# Mutations in a nanobody modelled against a MazG domain

The target was a bacterial MazG nucleotide pyrophosphohydrolase domain.

Target sequence: MEQLLEKVRLLHIQNDFKNNGGEDKYFRMALLMEELGEICDALTKQKPNFKEEHADLLILLLGNCVAYDIDIIKLTSEKLDRLLKMKARTDGNGHSRLITELEEKE

Starting nanobody, numbered sequentially rather than by an antibody scheme: QVKLEESGGGLVQAGGSLRLSCAASGRTFSKRNLGWFRQTPGKERELVAAIAAVDDITHYADSVKGRFTISRDNAKSTVYLQMNSLKPEDTAVYYCAADVKFGIYAYWGPGTQVTVSS

In silico complex, binder last:
């Protein structure tokens, strides 16, 4: 992940996105919407570039992380850890919920 | 491939108006992000206005905000720059540009001169 972020940072520098509107928040939302549409188009028309369009979407999102100083690795890791604990709690039976309540009382 | 050609440049007095047009040829015009850039001698090319393919979301340089308007007509494969309340500092060569992807502008017109006299 760190190597991808560095490559995306270089792409933004090489194309001067900071100074030419390429890091504008509204413009980048439009770029993300277009790319999601390209994924949907590739799926519905069975185009051979379906997998590549996912890489394009990731590149755009990592671009937001570079442009807006988002520590995406930390944020995503922390979110996944919480979600995995919640699924274990909800997919278990009432025992999982009881264990959590006892821990909170201590 | 996209070919771009600007028109509508010229000499205008300060406070006047001018409308630039950029005719595009090639496929996929409606899917491209488009922009107008300008350059004065000895300076780097700067963004004036951009318009996204999706929902025609626009972005303007602070120096032109409220005075210039970018628009596009997909049926005519044309992007426009309406320039109002022109100032001598708006004097430059104006370039139409289209992106290859991600707002990376790779296709450029030859430029049209705009001269604003005092």
């Amino acid at each position: 992940m760190e190597q991808l972020l560095e490559k995306v940072r270089l792409l933004h520098i090489q194309n001067d996105f900071k100074n030419n509107g390429g890091e504008d928040k509204y413009f980048r939302m439009a770029l993300l919407m277009e790319e999601l549409g390209e994924i949907c188009d590739a799926l519905t028309k069975q185009k051979p570039n379906f997998k590549e369009e996912h890489a394009d979407l990731l590149i755009l999102l990592l671009g937001n992380c570079v442009a807006y100083d988002i520590d995406i690795i930390k944020l995503t890791s922390e979110k996944l850890d919480r979600l995995l604990k919640m699924k274990a709690r909800t997919d278990g039976n009432g025992h999982s919920r009881l264990i959590t309540e006892l821990e909170e009382k201590e | 491939q996209v070919k771009l050609e600007e028109s509508g440049g010229g000499l205008v007095q300060a406070g006047g108006s001018l409308r630039l047009s950029c005719a595009a040829s090639g496929r996929t015009f409606s899917k491209r992000n488009l922009g107008w850039f300008r350059q004065t001698p000895g300076k780097e090319r700067e963004l004036v206005a951009a318009i996204a393919a999706v929902d025609d979301i626009t972005h303007y340089a602070d120096s032109v905000k409220g005075r210039f308007t970018i628009s596009r007509d997909n049926a005519k494969s044309t992007v426009y720059l309406q320039m109002n309340s022109l100032k001598p500092e708006d004097t430059a060569v104006y370039y139409c540009a289209a992106d290859v992807k991600f707002g990376i502008y790779a296709y450029w017109g030859p430029g049209t001169q705009v001269t604003v006299s005092s």

All structures and binding effects described here were predicted by computation, and none was measured.

## 1. Ala52Ile and Phe102Val

Combining Ala52Ile in the nanobody's CDR2 with Phe102Val in CDR3 weakened the modelled interaction. Neither this design nor the starting one adopted a reliable pose, so contacts could not explain the difference. The starting sequence remained the working design.

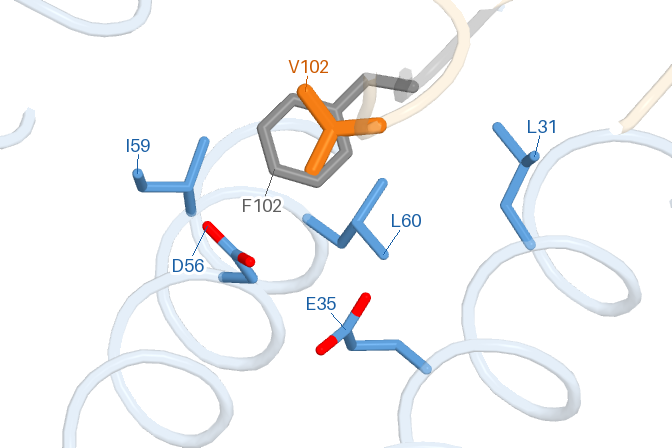
Phe102Val, with the old side chain in gray, the new one in orange, and target Leu31, Glu35, Asp56, Ile59 and Leu60 in blue. The close-ups each come from a single predicted structure, whose polar contacts are dashed; the text counts only contacts that most of the models share.

## 2. Gly103Tyr

With Gly103Tyr in CDR3, the modelled interaction became weaker. An aromatic ring replaced a residue without a side chain, but the nanobody's placement was still too uncertain to interpret. The mutation was set aside.

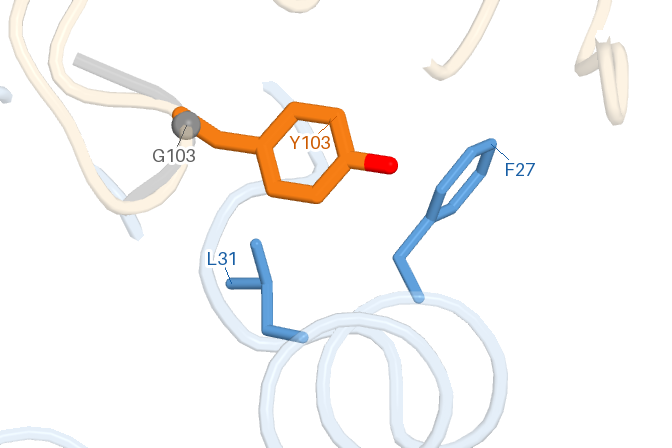
Gly103Tyr near target Phe27 and Leu31.

## 3. Phe102Val

Phe102Val alone also gave a weaker modelled interaction and was dropped. Valine offers less hydrophobic surface than phenylalanine, although without a dependable pose no particular contact could be blamed.

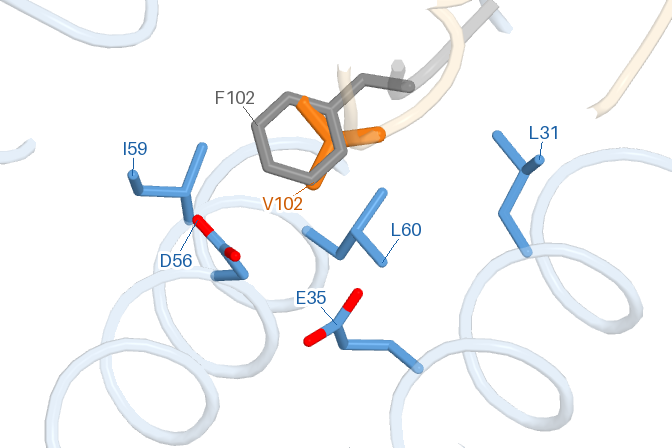
Phe102Val with target Leu31, Glu35, Asp56, Ile59 and Leu60.

## 4. Ala53Ser and Asp55Leu

The CDR2 mutations Ala53Ser and Asp55Leu made the modelled interaction much stronger. A defined pose emerged, in which nanobody Leu55 packed against target Met33 and nanobody Ser53 grazed target Glu34. Leucine suits a methionine neighbour, and removing a negative charge near an acidic helix may also have helped. The two contributions were not separated, and both mutations entered the working design.

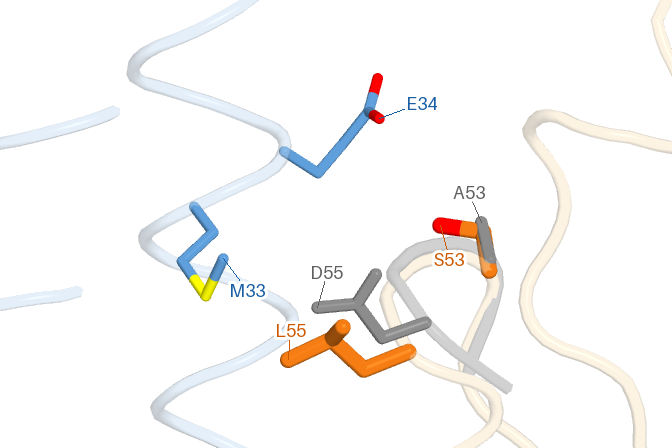
Ala53Ser and Asp55Leu beside target Met33 and Glu34.

## 5. Gly103Tyr

Introduced into the new working design, Gly103Tyr strengthened the modelled interaction and was kept. The glycine had only brushed target Phe17 and Leu31. The tyrosine lay against target Phe17, Asn20, Gly21, Gly22 and Phe27 and hydrogen-bonded to the Asn20 backbone. Elsewhere, nanobody Ile57 gained packing on target Phe27, while nanobody Lys101 lost packing on target Asp56. The contrast with design 2 suggested that the ring was useful only once CDR2 supported a defined pose.

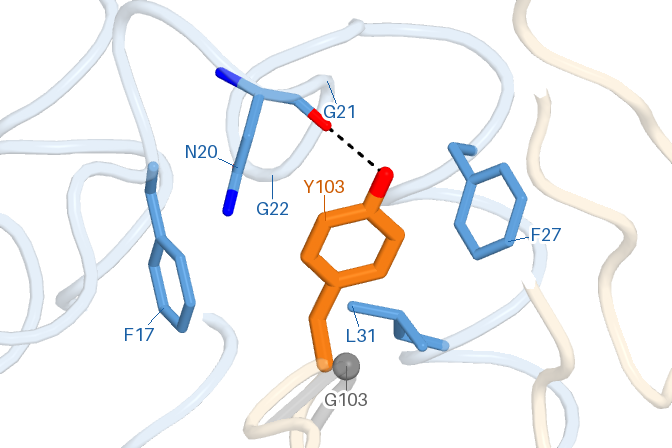
Gly103Tyr among target Phe17, Asn20, Gly21, Gly22, Phe27 and Leu31.

## 6. Phe102Arg and Tyr103His

The modelled interaction weakened sharply with Phe102Arg and Tyr103His in CDR3. Nanobody Phe102 had packed on target Asp56, Ile59 and Leu60; arginine formed salt bridges to target Glu35 and Asp56 but left Ile59. His103 kept the backbone hydrogen bond to target Asn20 and added another to that residue, while covering less of the loop. Nanobody Lys31 also lost its salt bridge to target Glu38. The new polar contacts apparently did not make up for these losses, and the pair was discarded.

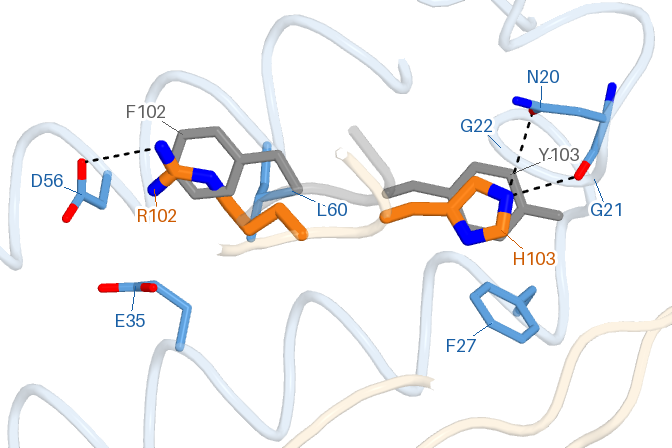
Phe102Arg and Tyr103His with target Asn20, Gly21, Gly22, Phe27, Glu35, Asp56 and Leu60.

## 7. Asn33Ser

Asn33Ser in CDR1 left the modelled interaction essentially unchanged. Serine packed on target Phe27 as asparagine had, suggesting that either small polar residue fitted. Nanobody Lys31 gained packing on target Glu34, while nanobody Val54 and Ile57 lost some contact with the same helix. The working design retained Asn33.

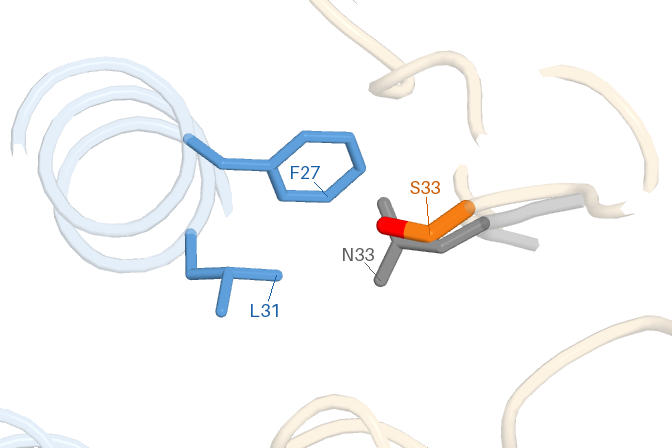
Asn33Ser next to target Phe27 and Leu31.

## 8. Ser53Ala and Tyr103Gly

Two reversions, Ser53Ala and Tyr103Gly, produced a weaker modelled interaction and were not adopted. Nanobody Ala53 made no consistent contact, and Gly103 gave up the tyrosine's packing and hydrogen bond, in keeping with design 5. The salt bridge from nanobody Lys31 to target Glu38 was also lost. A defined pose nevertheless survived with Leu55 as the only difference from the starting sequence, which suggested that the leucine was enough to establish it.

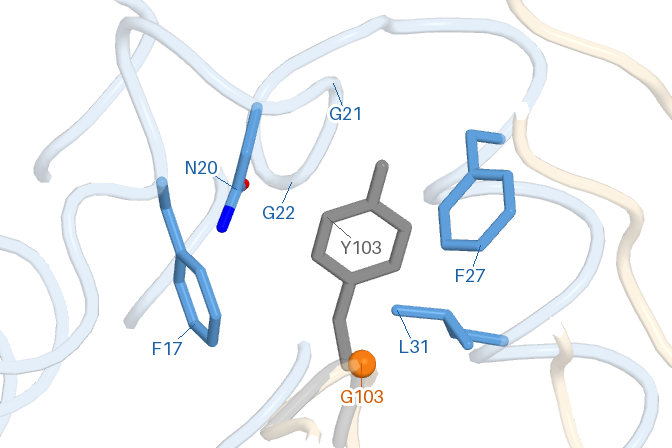
Tyr103Gly with target Phe17, Asn20, Gly21, Gly22, Phe27 and Leu31.

## 9. Ala50Tyr and Ile57Phe

Ala50Tyr together with Ile57Phe, both in CDR2, greatly weakened the modelled interaction. Nanobody Ala50 had rested on target Phe27, and Ile57 on target Tyr26, Phe27 and Ala30. After the change, no reliable pose remained. Two added rings may have overcrowded the space around Phe27, although either alone could have been responsible. Neither was kept.

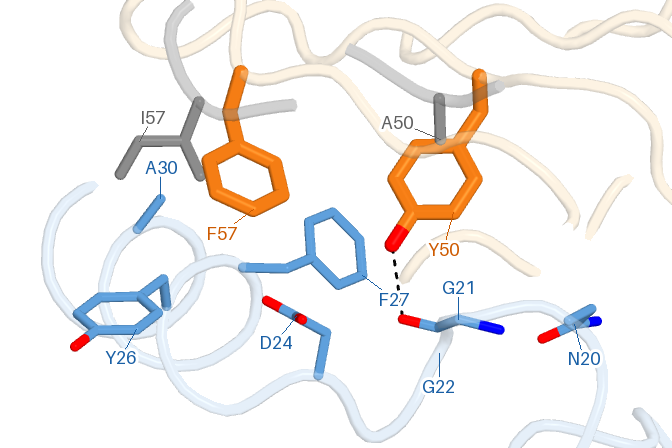
Ala50Tyr and Ile57Phe near target Asn20, Gly21, Gly22, Asp24, Tyr26, Phe27 and Ala30.

## 10. Ala52Asp

The single CDR2 mutation Ala52Asp left the modelled interaction far weaker and was rejected. The alanine had packed on target Phe27, whereas the aspartate design had no well-defined pose. Burying a carboxylate against an aromatic ring carries a desolvation cost, and the larger side chain may also have fitted poorly.

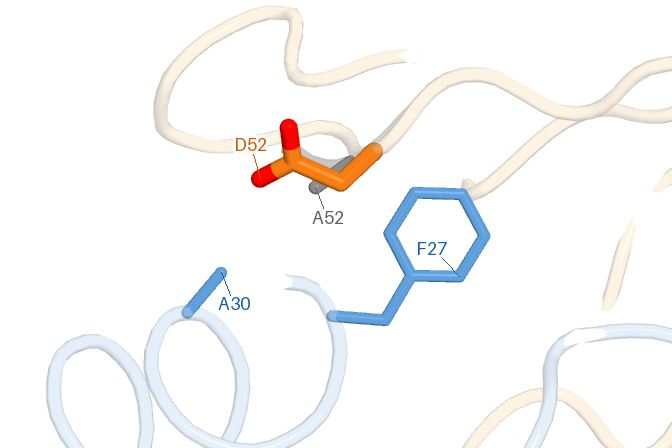
Ala52Asp beside target Phe27 and Ala30.

## 11. Ile57Leu and Ile104Leu

A much weaker modelled interaction followed Ile57Leu in CDR2 and Ile104Leu in CDR3. Leu104 preserved the packing on target Leu11, Asn15 and Phe17, but Leu57 retained only target Phe27, losing Tyr26 and Ala30. Despite some new contacts elsewhere, nanobody Leu55 came off target Met33 and nanobody Lys31 lost its salt bridge to target Glu38. Moving a side-chain branch may have shifted the interface, though neither mutation was isolated. Both isoleucines stayed.

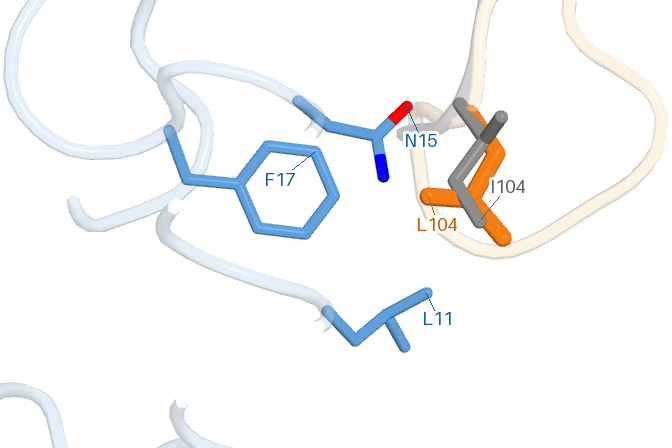
Ile104Leu against target Leu11, Asn15 and Phe17.

## 12. Lys101Arg and Ile104Leu

When Lys101Arg was paired with Ile104Leu in CDR3, the modelled interaction became much weaker. Nanobody Lys101 had formed a salt bridge with target Asp56, and Ile104 had packed on target Leu11, Asn15 and Phe17. Although charge and hydrophobicity were conserved, the pose became uncertain, leaving no contacts to explain the result. The working design was unchanged.

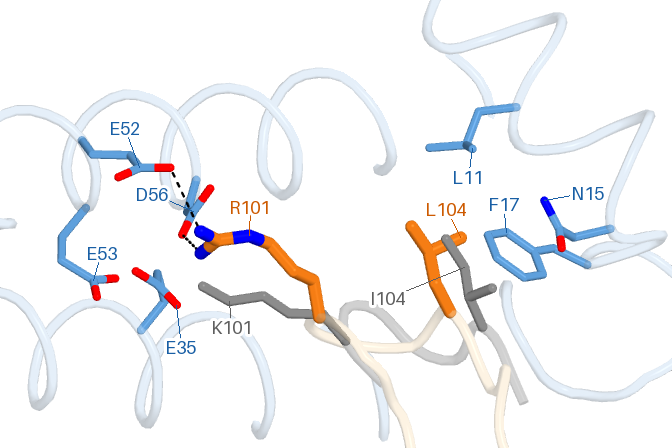
Lys101Arg and Ile104Leu with target Leu11, Asn15, Phe17, Glu35, Glu52, Glu53 and Asp56.

## 13. Phe102Tyr

Phe102Tyr weakened the modelled interaction and was not retained. The tyrosine kept the packing on target Asp56, Ile59 and Leu60 and added a hydrogen bond to Asp56, on which nanobody Lys101 now also packed. These contacts did not account for the decline. One possibility was that partly burying the hydroxyl cost more than its hydrogen bond returned.

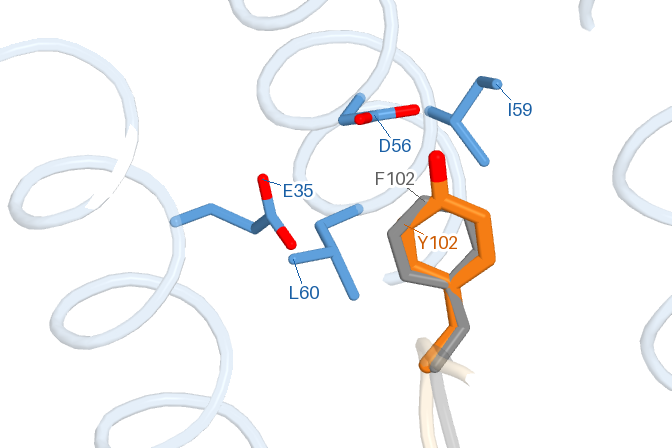
Phe102Tyr with target Glu35, Asp56, Ile59 and Leu60.

## 14. Val54Thr and Lys101Arg

Val54Thr in CDR2, combined with Lys101Arg, markedly weakened the modelled interaction. Nanobody Val54 had packed on target Met33 and Glu34, whereas the more polar threonine only skimmed target Ala30 and Glu34. Arg101 bridged to target Glu35 and Glu53 as well as Asp56. Among other rearrangements, however, nanobody Phe102 left target Ile59 and nanobody Lys31 lost its salt bridge to target Glu38. As in design 6, extra charge pairs did not appear to offset the losses, and neither mutation was carried forward.

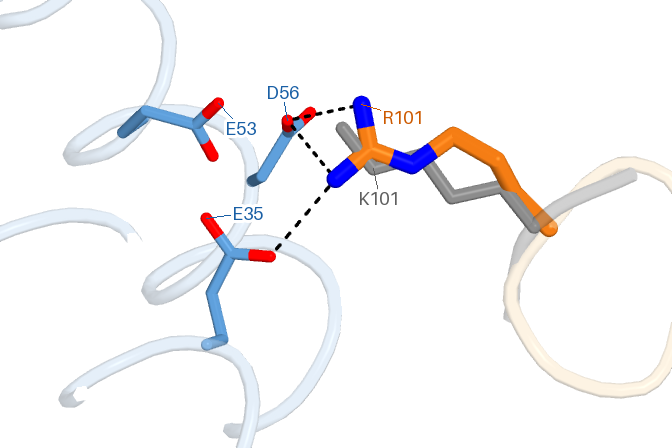
Lys101Arg near target Glu35, Glu53 and Asp56.

## 15. Lys101Arg and Ile104Tyr

With Lys101Arg and Ile104Tyr, the modelled interaction was again far weaker, and the pair was dropped. No dependable pose remained to support the former contacts of nanobody Lys101 with target Asp56, or of Ile104 with target Leu11, Asn15 and Phe17. Tyrosine may have been too bulky, but the arginine had now appeared in three much weaker designs and was also a possible cause.

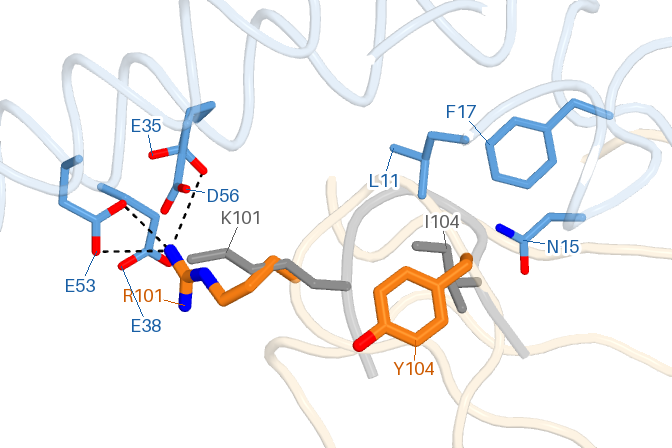
Lys101Arg and Ile104Tyr with target Leu11, Asn15, Phe17, Glu35, Glu38, Glu53 and Asp56.

## 16. Tyr103Ser

Tyr103Ser made the modelled interaction weaker. Serine made only glancing contact with target Phe17, Asn20, Gly22, Phe27 and Leu31, and the hydrogen bond to the Asn20 backbone disappeared. A hydroxyl on a short side chain apparently could not replace the reach and surface of the ring, so the working design kept Tyr103.

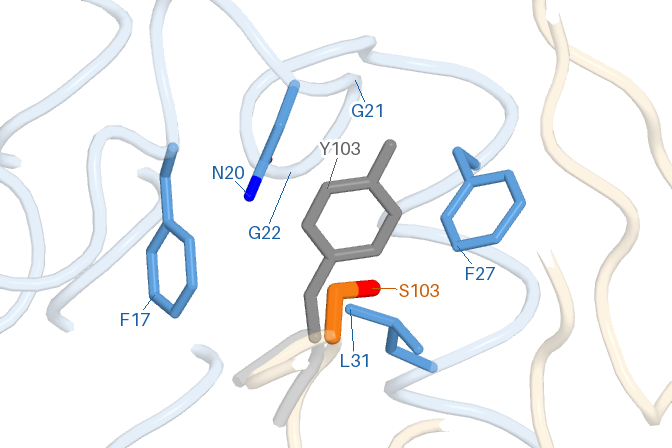
Tyr103Ser among target Phe17, Asn20, Gly21, Gly22, Phe27 and Leu31.

## 17. Ile57Val and Tyr105Trp

The modelled interaction grew stronger with Ile57Val in CDR2 and Tyr105Trp in CDR3, and both joined the working design. Val57 packed on target Tyr26, Phe27 and Ala30, just as isoleucine had, and neither residue at nanobody position 105 made persistent contact with the target. The contacts therefore did not explain the gain. The smaller β-branched side chain may have fitted more easily, or the tryptophan may have influenced the shape of CDR3.

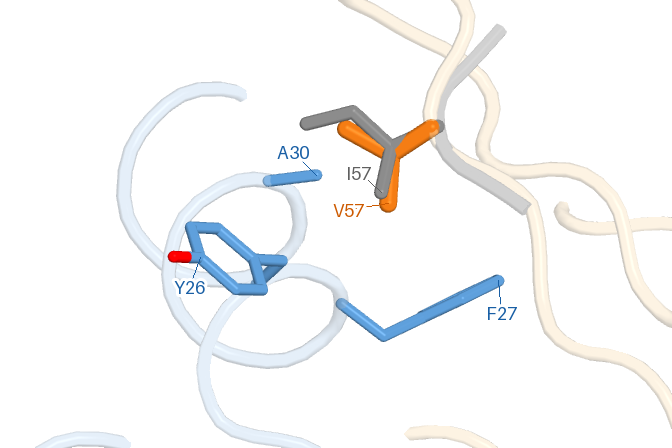
Ile57Val against target Tyr26, Phe27 and Ala30.

## 18. Asn33Ser and Asp99Glu

Asn33Ser in CDR1 with Asp99Glu in CDR3 made little difference to the modelled interaction. Ser33 still packed on target Phe27, and Glu99 brushed target Leu31, where aspartate had made no lasting contact. Nanobody Lys31 gained a salt bridge to target Asp41, and nanobody Lys101 gained bridges to target Glu35 and Glu53. These may have been offset by nanobody Ile104 losing its packing on target Leu11 and Asn15. The mutations were not adopted.

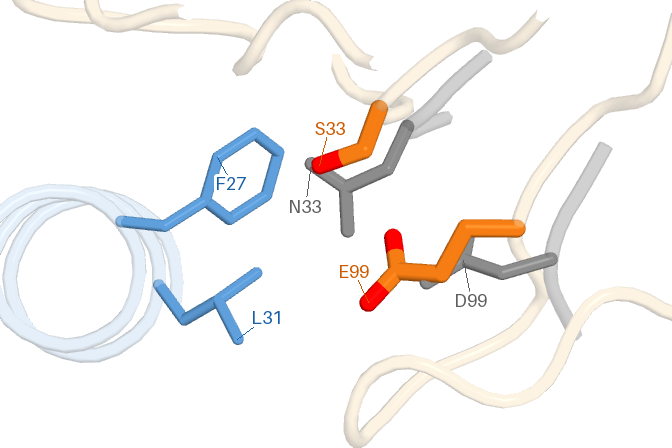
Asn33Ser and Asp99Glu with target Phe27 and Leu31.

## The final design and the target's preferences

Design 17 was the best overall. It carried Ala53Ser, Asp55Leu, Ile57Val, Gly103Tyr and Tyr105Trp, and had a confidently predicted interface and a much stronger modelled interaction than the starting nanobody.

Final sequence: QVKLEESGGGLVQAGGSLRLSCAASGRTFSKRNLGWFRQTPGKERELVAAIASVLDVTHYADSVKGRFTISRDNAKSTVYLQMNSLKPEDTAVYYCAADVKFYIWAYWGPGTQVTVSS

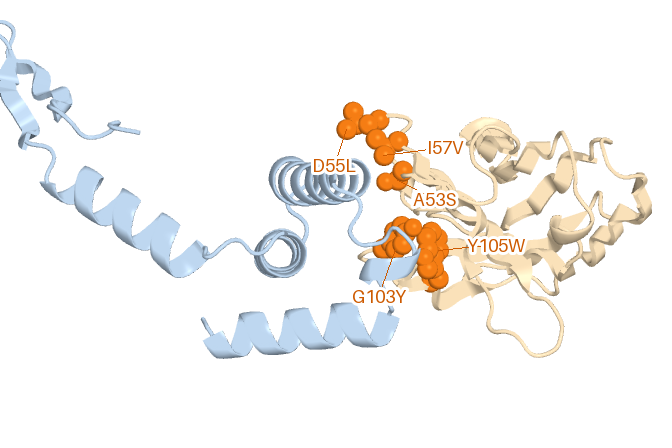
The whole final complex, with the target in pale blue, the nanobody in pale orange and the side chains that differ from the start as orange spheres.

The predictions favored close, largely hydrophobic packing around target Phe27. Nanobody Ala50, Ala52 and Val57 lay against this ring, as did position 33, which accepted asparagine or serine. Further along the target helix, the predictions favored aliphatic side chains, with nanobody Val54 on Ala30, Met33 and Glu34, and nanobody Leu55 on Met33.

In CDR3, the predictions favored phenylalanine at position 102 against target Asp56, Ile59 and Leu60. Once CDR2 supported the pose, they favored tyrosine at 103, spanning target Phe17, the Asn20 to Gly22 segment and Phe27. Isoleucine at 104 covered target Leu11, Asn15 and Phe17, although it was never varied alone. Two nanobody lysines supplied salt bridges, Lys31 to target Glu38 and Lys101 to target Asp56, with Lys31 also lying near the like charge of target Lys47.

The predictions argued against aspartate at nanobody positions 52 and 55, a very small residue at 103 in the docked pose, and even an added hydroxyl at 102. Aromatics at 50 and 57, leucine at 57, threonine at 54 and arginine at 101 or 102 were disfavored only in combinations, so their individual effects remained uncertain. Overall, the predictions favored preserving snug packing over trading it for additional salt bridges or hydrogen bonds.